The site on this DUF4177 domain-containing protein from Acidobacteriota poses a mixed chemical problem. Aromatic and aliphatic side chains on its strands and helices lie among polar groups, so a binder must cover greasy surface while compensating for any hydrogen bonds to water that it displaces.

Target sequence: MQFEYLVCQTQYSRVTFANGEWQGSVPLNAGDSQAALDSCPQVWDYLNQAGRAGWQLITAAHATITNEGQTSQVSYQLFLRRERMSDTSF

Starting binder, a helical minibinder of 91 residues: SLSKRELEEIVMGLIIQAIAFANRKEEDAWKLFSEEQRKEFIENFRLAKEFLAENGLGEFAKYDVDEDNVTAEDMKIAYRMALAMIKILKQ

Every structure and binding outcome here is a computed prediction, and none is measured.

The starting binder rests mainly on its first helix, reaching from target Tyr12 past Trp44 to Leu57, and its fourth helix also touches target Trp44. All changes are in the binder. Each variant is built on and compared with the baseline, the best design so far.

## Variant 1: position 9

The change p.Glu9Asp shortens a first-helix side chain that lies against target Tyr12. Predicted engagement of the target wanes, and the baseline stands. Aspartate only grazes target Tyr12 and Ser13, probably because it has one less methylene to lay against the ring.

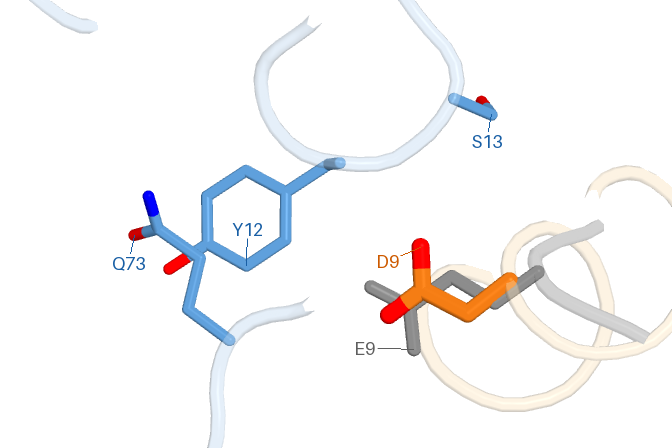
Close-up of p.Glu9Asp, with the old side chain gray, the new one orange, and target Tyr12, Ser13 and Gln73 blue. Dashes in these pictures mark polar contacts in a single prediction; some don't hold up in repeat predictions, and the text doesn't count them.

## Variant 2: positions 9, 12 and 50

This variant combines p.Glu9Leu, p.Met12Ala and p.Glu50Lys. Binder Glu9 touches target Tyr12, binder Met12 meets target Tyr12, Ser13, Val43 and Tyr76, and binder Glu50, in the second helix, has no lasting partner. Predicted binding rises, and all three changes enter the baseline.

Leucine spans target Tyr12 and Val74, alanine keeps only target Ser13, and lysine stays off the interface. Binder Ile16 now reaches target Val43, and binder Glu36 hydrogen-bonds to target His62. Better nonpolar coverage and room to settle may both help, but no change is isolated.

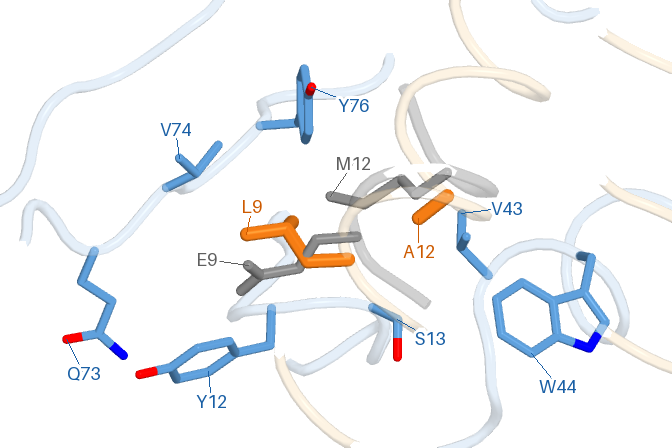
The changes p.Met12Ala and p.Glu9Leu with target Tyr12, Ser13, Val43, Val74 and Tyr76.

## Variant 3: position 86

In the fourth helix, p.Ile86Phe replaces a branched side chain resting on target Trp44. This binder underperforms the baseline in modelled binding and is set aside. Phenylalanine touches target Gln42 and Trp44, but binder Glu8 loses its contacts with both, suggesting that the ring displaces a useful neighbor. Binder Arg5 also comes near the like-charged target Arg14.

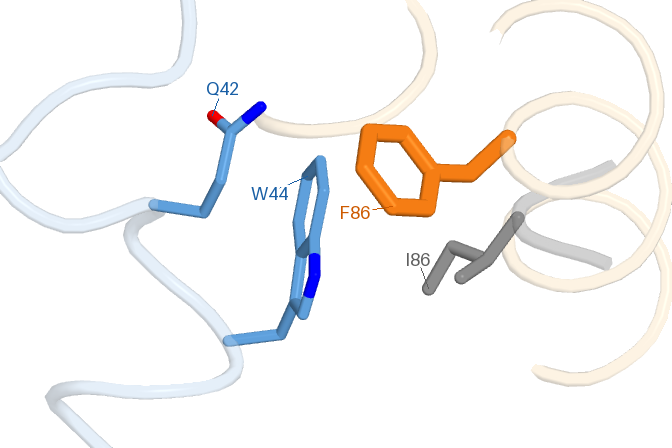
The change p.Ile86Phe with target Gln42 and Trp44.

## Variant 4: position 20

The change p.Ala20Val enlarges a first-helix residue with no consistent target contact. With it, the target is expected to be held more tightly, and it joins the baseline. Valine meets target Leu57 and Thr59, so its added methyl groups plausibly fill a gap over that strand.

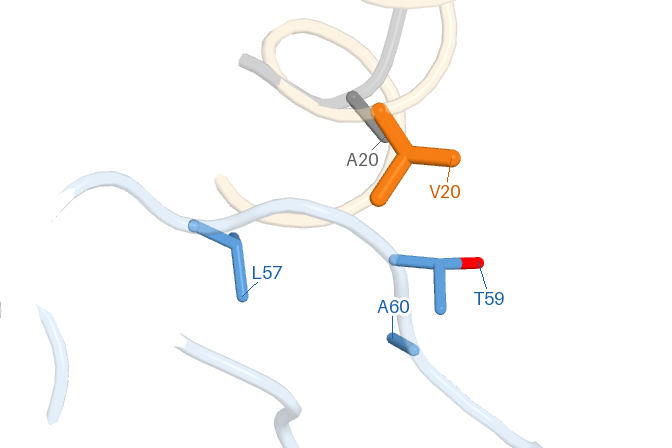
The change p.Ala20Val with target Leu57, Thr59 and Ala60.

## Variant 5: position 24

The change p.Arg24Lys alters a first-helix residue that just brushes target Thr59. I'd call it about neutral for predicted binding, and arginine stays. Lysine keeps the charge and finds no stable partner, so the lost touch seems to matter little.

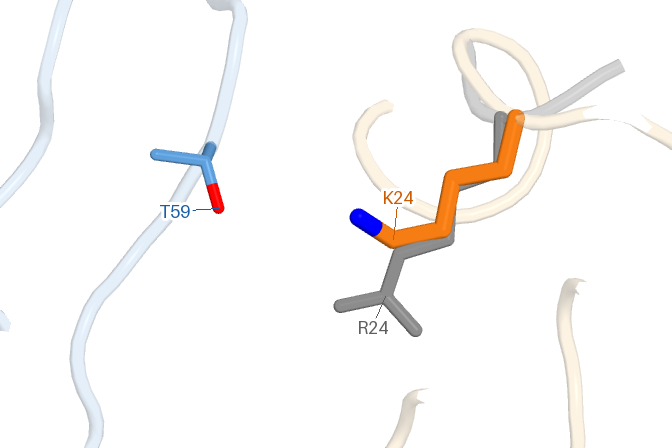
The change p.Arg24Lys with target Thr59.

## Variant 6: positions 23, 36 and 86

Here p.Asn23Met, p.Glu36Asn and p.Ile86Tyr come together. Binder Asn23, in the first helix, hydrogen-bonds to target Gln56 and the backbone of target Leu57. Binder Glu36 leans on target His62, and binder Ile86 on target Trp44. Computed engagement falls sharply, and none is kept.

Methionine touches target Gln56 but makes neither hydrogen bond, the new asparagine leaves target His62, and tyrosine keeps target Trp44 while hydrogen-bonding to target Asp45. Losing the backbone bond is a plausible cost, though the three effects cannot be separated.

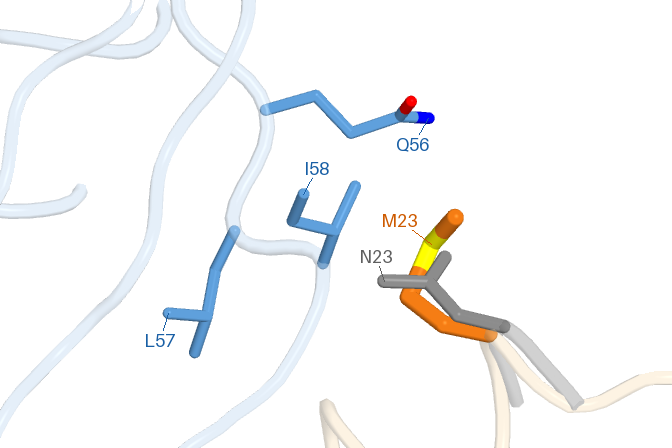
The change p.Asn23Met with target Gln56, Leu57 and Ile58.

## Variant 7: position 6

The change p.Glu6Gln neutralizes a first-helix residue that has no regular contact with the target. Modelled binding rises, and glutamine is carried forward. It too lacks a steady partner, but neighboring binder Arg5 gains contact with target Leu37. Any effect appears indirect, and the contacts do not establish its cause.

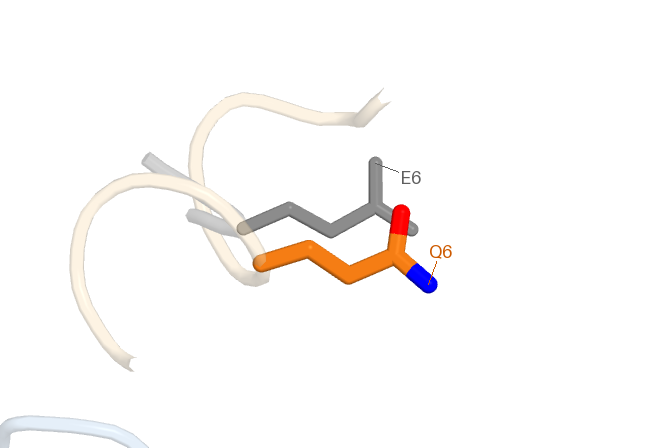
The change p.Glu6Gln, with no target residue near enough to draw.

## Variant 8: position 13

The change p.Gly13Phe adds a ring where the first helix skims target Tyr76. This binder trails the baseline in predicted binding, so glycine remains. The ring still only skims that tyrosine, while binder Gln37 and Glu40 lose hydrogen bonds to the target's Ala60 backbone and His62, respectively. Binder Arg5 also leaves target Leu37. The bulk may disturb how the helices sit.

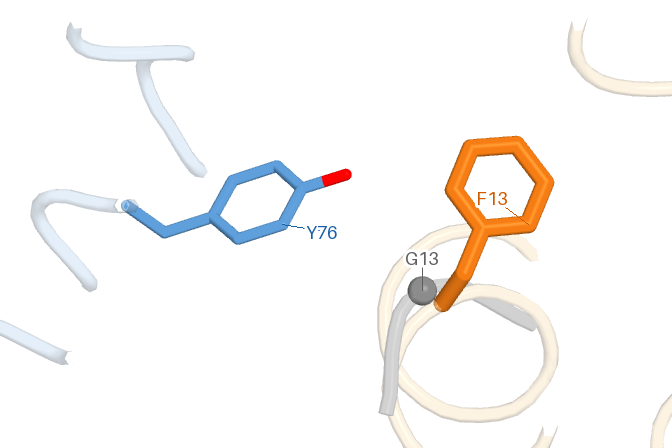
The change p.Gly13Phe with target Tyr76.

## Variant 9: positions 11, 37 and 40

This variant carries p.Val11Ala, p.Gln37Glu and p.Glu40Val. Binder Val11 contacts target Trp44. In the binder's second helix, Gln37 hydrogen-bonds to the backbone of target Ala60, and binder Glu40 lies against target His62 and Tyr76, hydrogen-bonding to both. Should these changes be adopted, the target is predicted to be held about equally tightly, so the baseline stands.

Alanine scarcely reaches target Trp44, the new glutamate hydrogen-bonds to target His62, and valine meets target Val74, which binder Leu9 releases. Gains and losses may cancel.

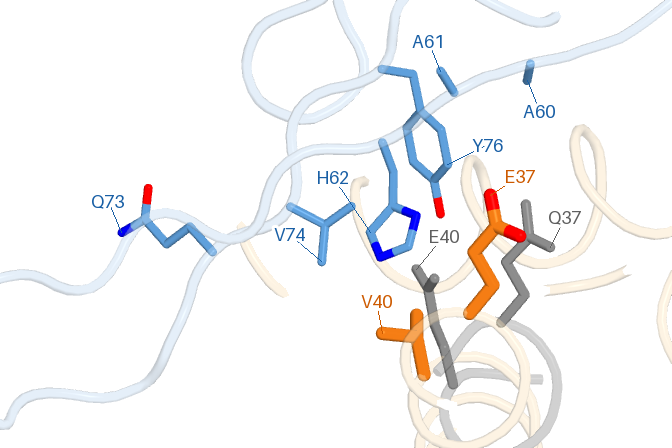
The changes p.Glu40Val and p.Gln37Glu with target Ala60, His62, Val74 and Tyr76.

## Variant 10: positions 11 and 40

Now p.Val11Ala accompanies p.Glu40Ile, replacing the valine on target Trp44 and the glutamate bonded to target His62 and Tyr76. I'd call the pair a winner for predicted binding, and both enter the baseline.

Alanine again only brushes target Trp44, while isoleucine covers both target His62 and Val74. Its longer reach than valine may repay the lost hydrogen bonds, although it is not tested alone.

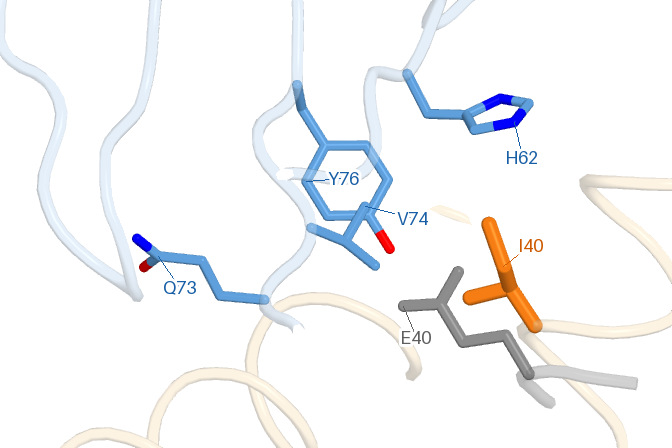
The change p.Glu40Ile with target His62, Gln73, Val74 and Tyr76.

## Variant 11: position 6

The change p.Gln6Glu restores the original charge to a residue now grazing target Tyr12 and Thr71. Predicted engagement persists essentially unchanged, and glutamine stays. Glutamate makes the same faint contacts, so the earlier advantage of glutamine may depend on context.

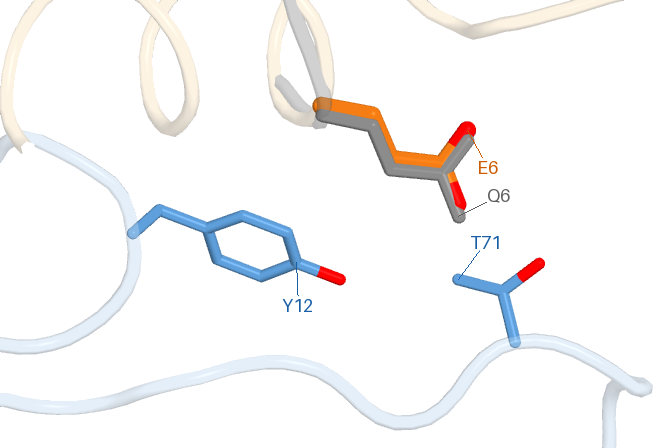
The change p.Gln6Glu with target Tyr12 and Thr71.

## Variant 12: position 86

This time p.Ile86Tyr alone replaces the isoleucine beside target Trp44. Computed binding drops, and isoleucine is retained. Tyrosine contacts target Ser13 and Trp44, but binder Glu8 comes off that tryptophan. As with phenylalanine, a ring seems to crowd this spot.

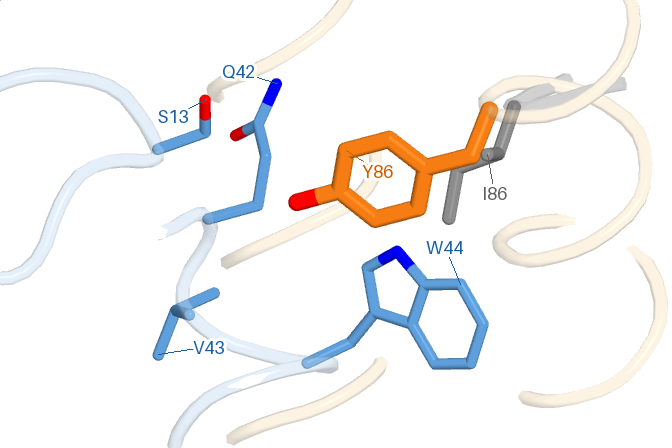
The change p.Ile86Tyr with target Ser13, Gln42, Val43 and Trp44.

## Variant 13: positions 5, 40 and 86

The changes are p.Arg5Gln, p.Ile40His and p.Ile86Gln. Binder Arg5 lies along target Tyr12 and Leu37, hydrogen-bonds to target Gln34 and forms a salt bridge with target Asp38. Binder Ile40 covers target His62 and Val74, and binder Ile86 meets target Trp44. This binder falls far below the baseline in predicted binding and is dropped.

Binder Gln5 keeps only target Tyr12. The other two positions retain their partners, and histidine adds a hydrogen bond to target Tyr76. The lost arginine contacts and greater polarity against nonpolar surface could both contribute.

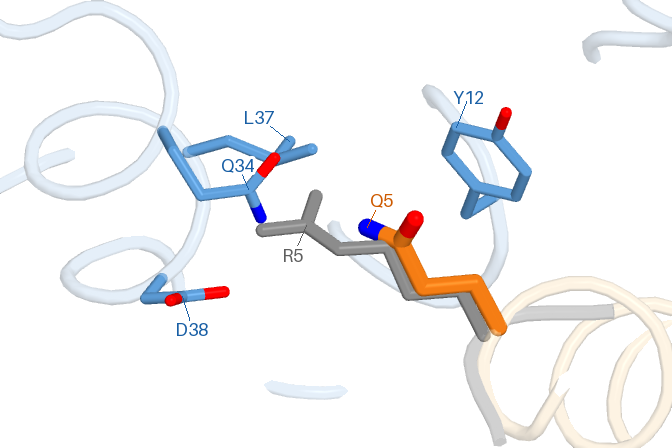
The change p.Arg5Gln with target Tyr12, Gln34, Leu37 and Asp38.

## Variant 14: position 37

On its own, p.Gln37Glu replaces an amide that touches target His62 and hydrogen-bonds to the backbone of target Ala60. With this change, the target is expected to be held about as tightly, and glutamine remains. Glutamate keeps target His62 but loses the backbone bond, which therefore seems dispensable here.

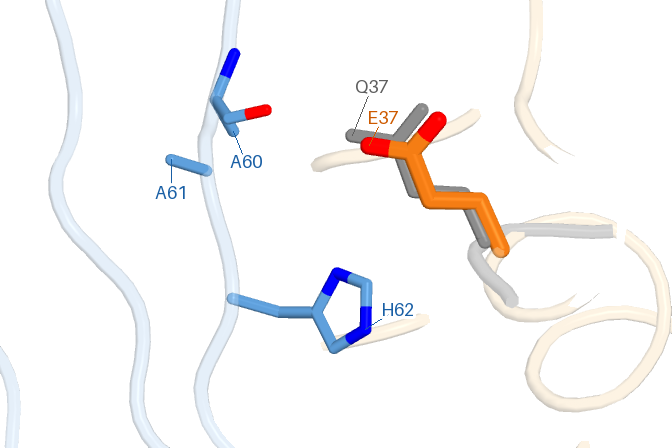
The change p.Gln37Glu with target Ala60, Ala61 and His62.

## Variant 15: position 5

The change p.Arg5Ile puts a branched hydrocarbon in place of the arginine that reaches target Tyr12, Gln34, Leu37 and Asp38. I'd call it a loser for modelled binding, and it is not kept. Isoleucine touches only target Tyr12, presumably lacking the length and charge to engage the target's helix.

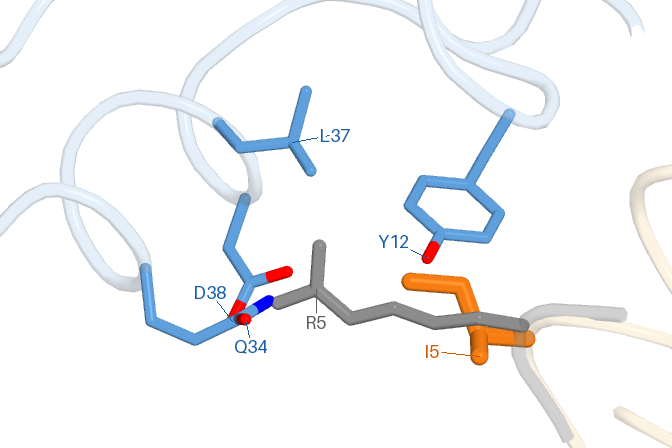
The change p.Arg5Ile with target Tyr12, Gln34, Leu37 and Asp38.

## Variant 16: position 13

The change p.Gly13Trp installs the largest side chain where glycine lightly touches target Tyr76. Predicted engagement weakens, and the baseline holds. Tryptophan contacts target Ala60 and Tyr76, and binder Leu9 gains that tyrosine too, but binder Ile40 loses target Val74. Both rings tried here disturb second-helix contacts, suggesting too little room.

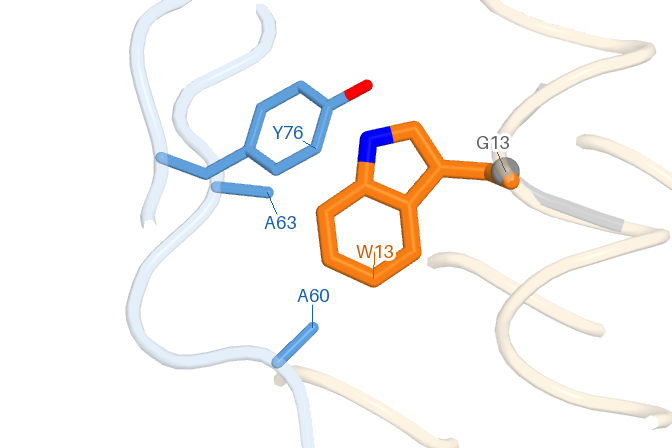
The change p.Gly13Trp with target Ala60, Ala63 and Tyr76.

## Variant 17: position 5

The change p.Arg5Lys substitutes another cation for the arginine contacting target Tyr12, Gln34, Leu37 and Asp38. Predicted binding stays about level, and arginine is retained. Lysine keeps target Tyr12 and the salt bridge to target Asp38 while losing the other contacts. Set beside isoleucine, this suggests that the charge pair matters most.

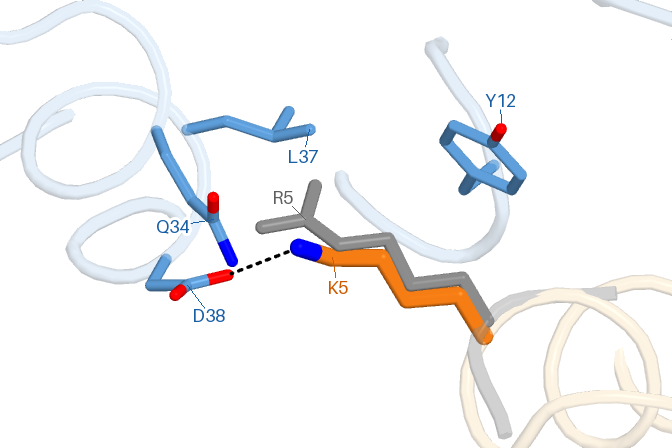
The change p.Arg5Lys with target Tyr12, Gln34, Leu37 and Asp38.

## The resulting design

The best design is variant 10, whose predicted binding is far better than the start's and whose interface is modelled with confidence. It carries p.Glu6Gln, p.Glu9Leu, p.Val11Ala, p.Met12Ala, p.Ala20Val, p.Glu40Ile and p.Glu50Lys.

Final sequence: SLSKRQLELIAAGLIIQAIVFANRKEEDAWKLFSEEQRKIFIENFRLAKKFLAENGLGEFAKYDVDEDNVTAEDMKIAYRMALAMIKILKQ

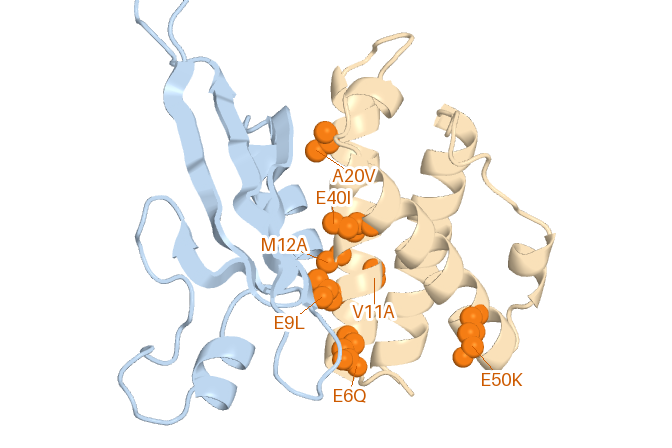
The final complex, with the target pale blue, the binder pale orange, and side chains that differ from the start as orange spheres.

## What the target wants

The predictions favor an aliphatic face on the binder's first helix: Leu9 against target Tyr12 and Val74, binder Ile15 against target Trp44, binder Ile16 against target Val43, Tyr76 and Leu78, and binder Ile19 and Val20 against target Leu57. Binder Ile40 extends that face over target His62 and Val74. Among these, only the valine's benefit is isolated.

At the ends of this face, the favored designs keep a long cation at binder position 5 for target Asp38, and binder Asn23 for the backbone of target Leu57, though the asparagine is replaced only in combination. The predictions also favor glycine at binder position 13 and isoleucine at 86. They argue against aromatic rings at either position, and against removing the positive charge at position 5.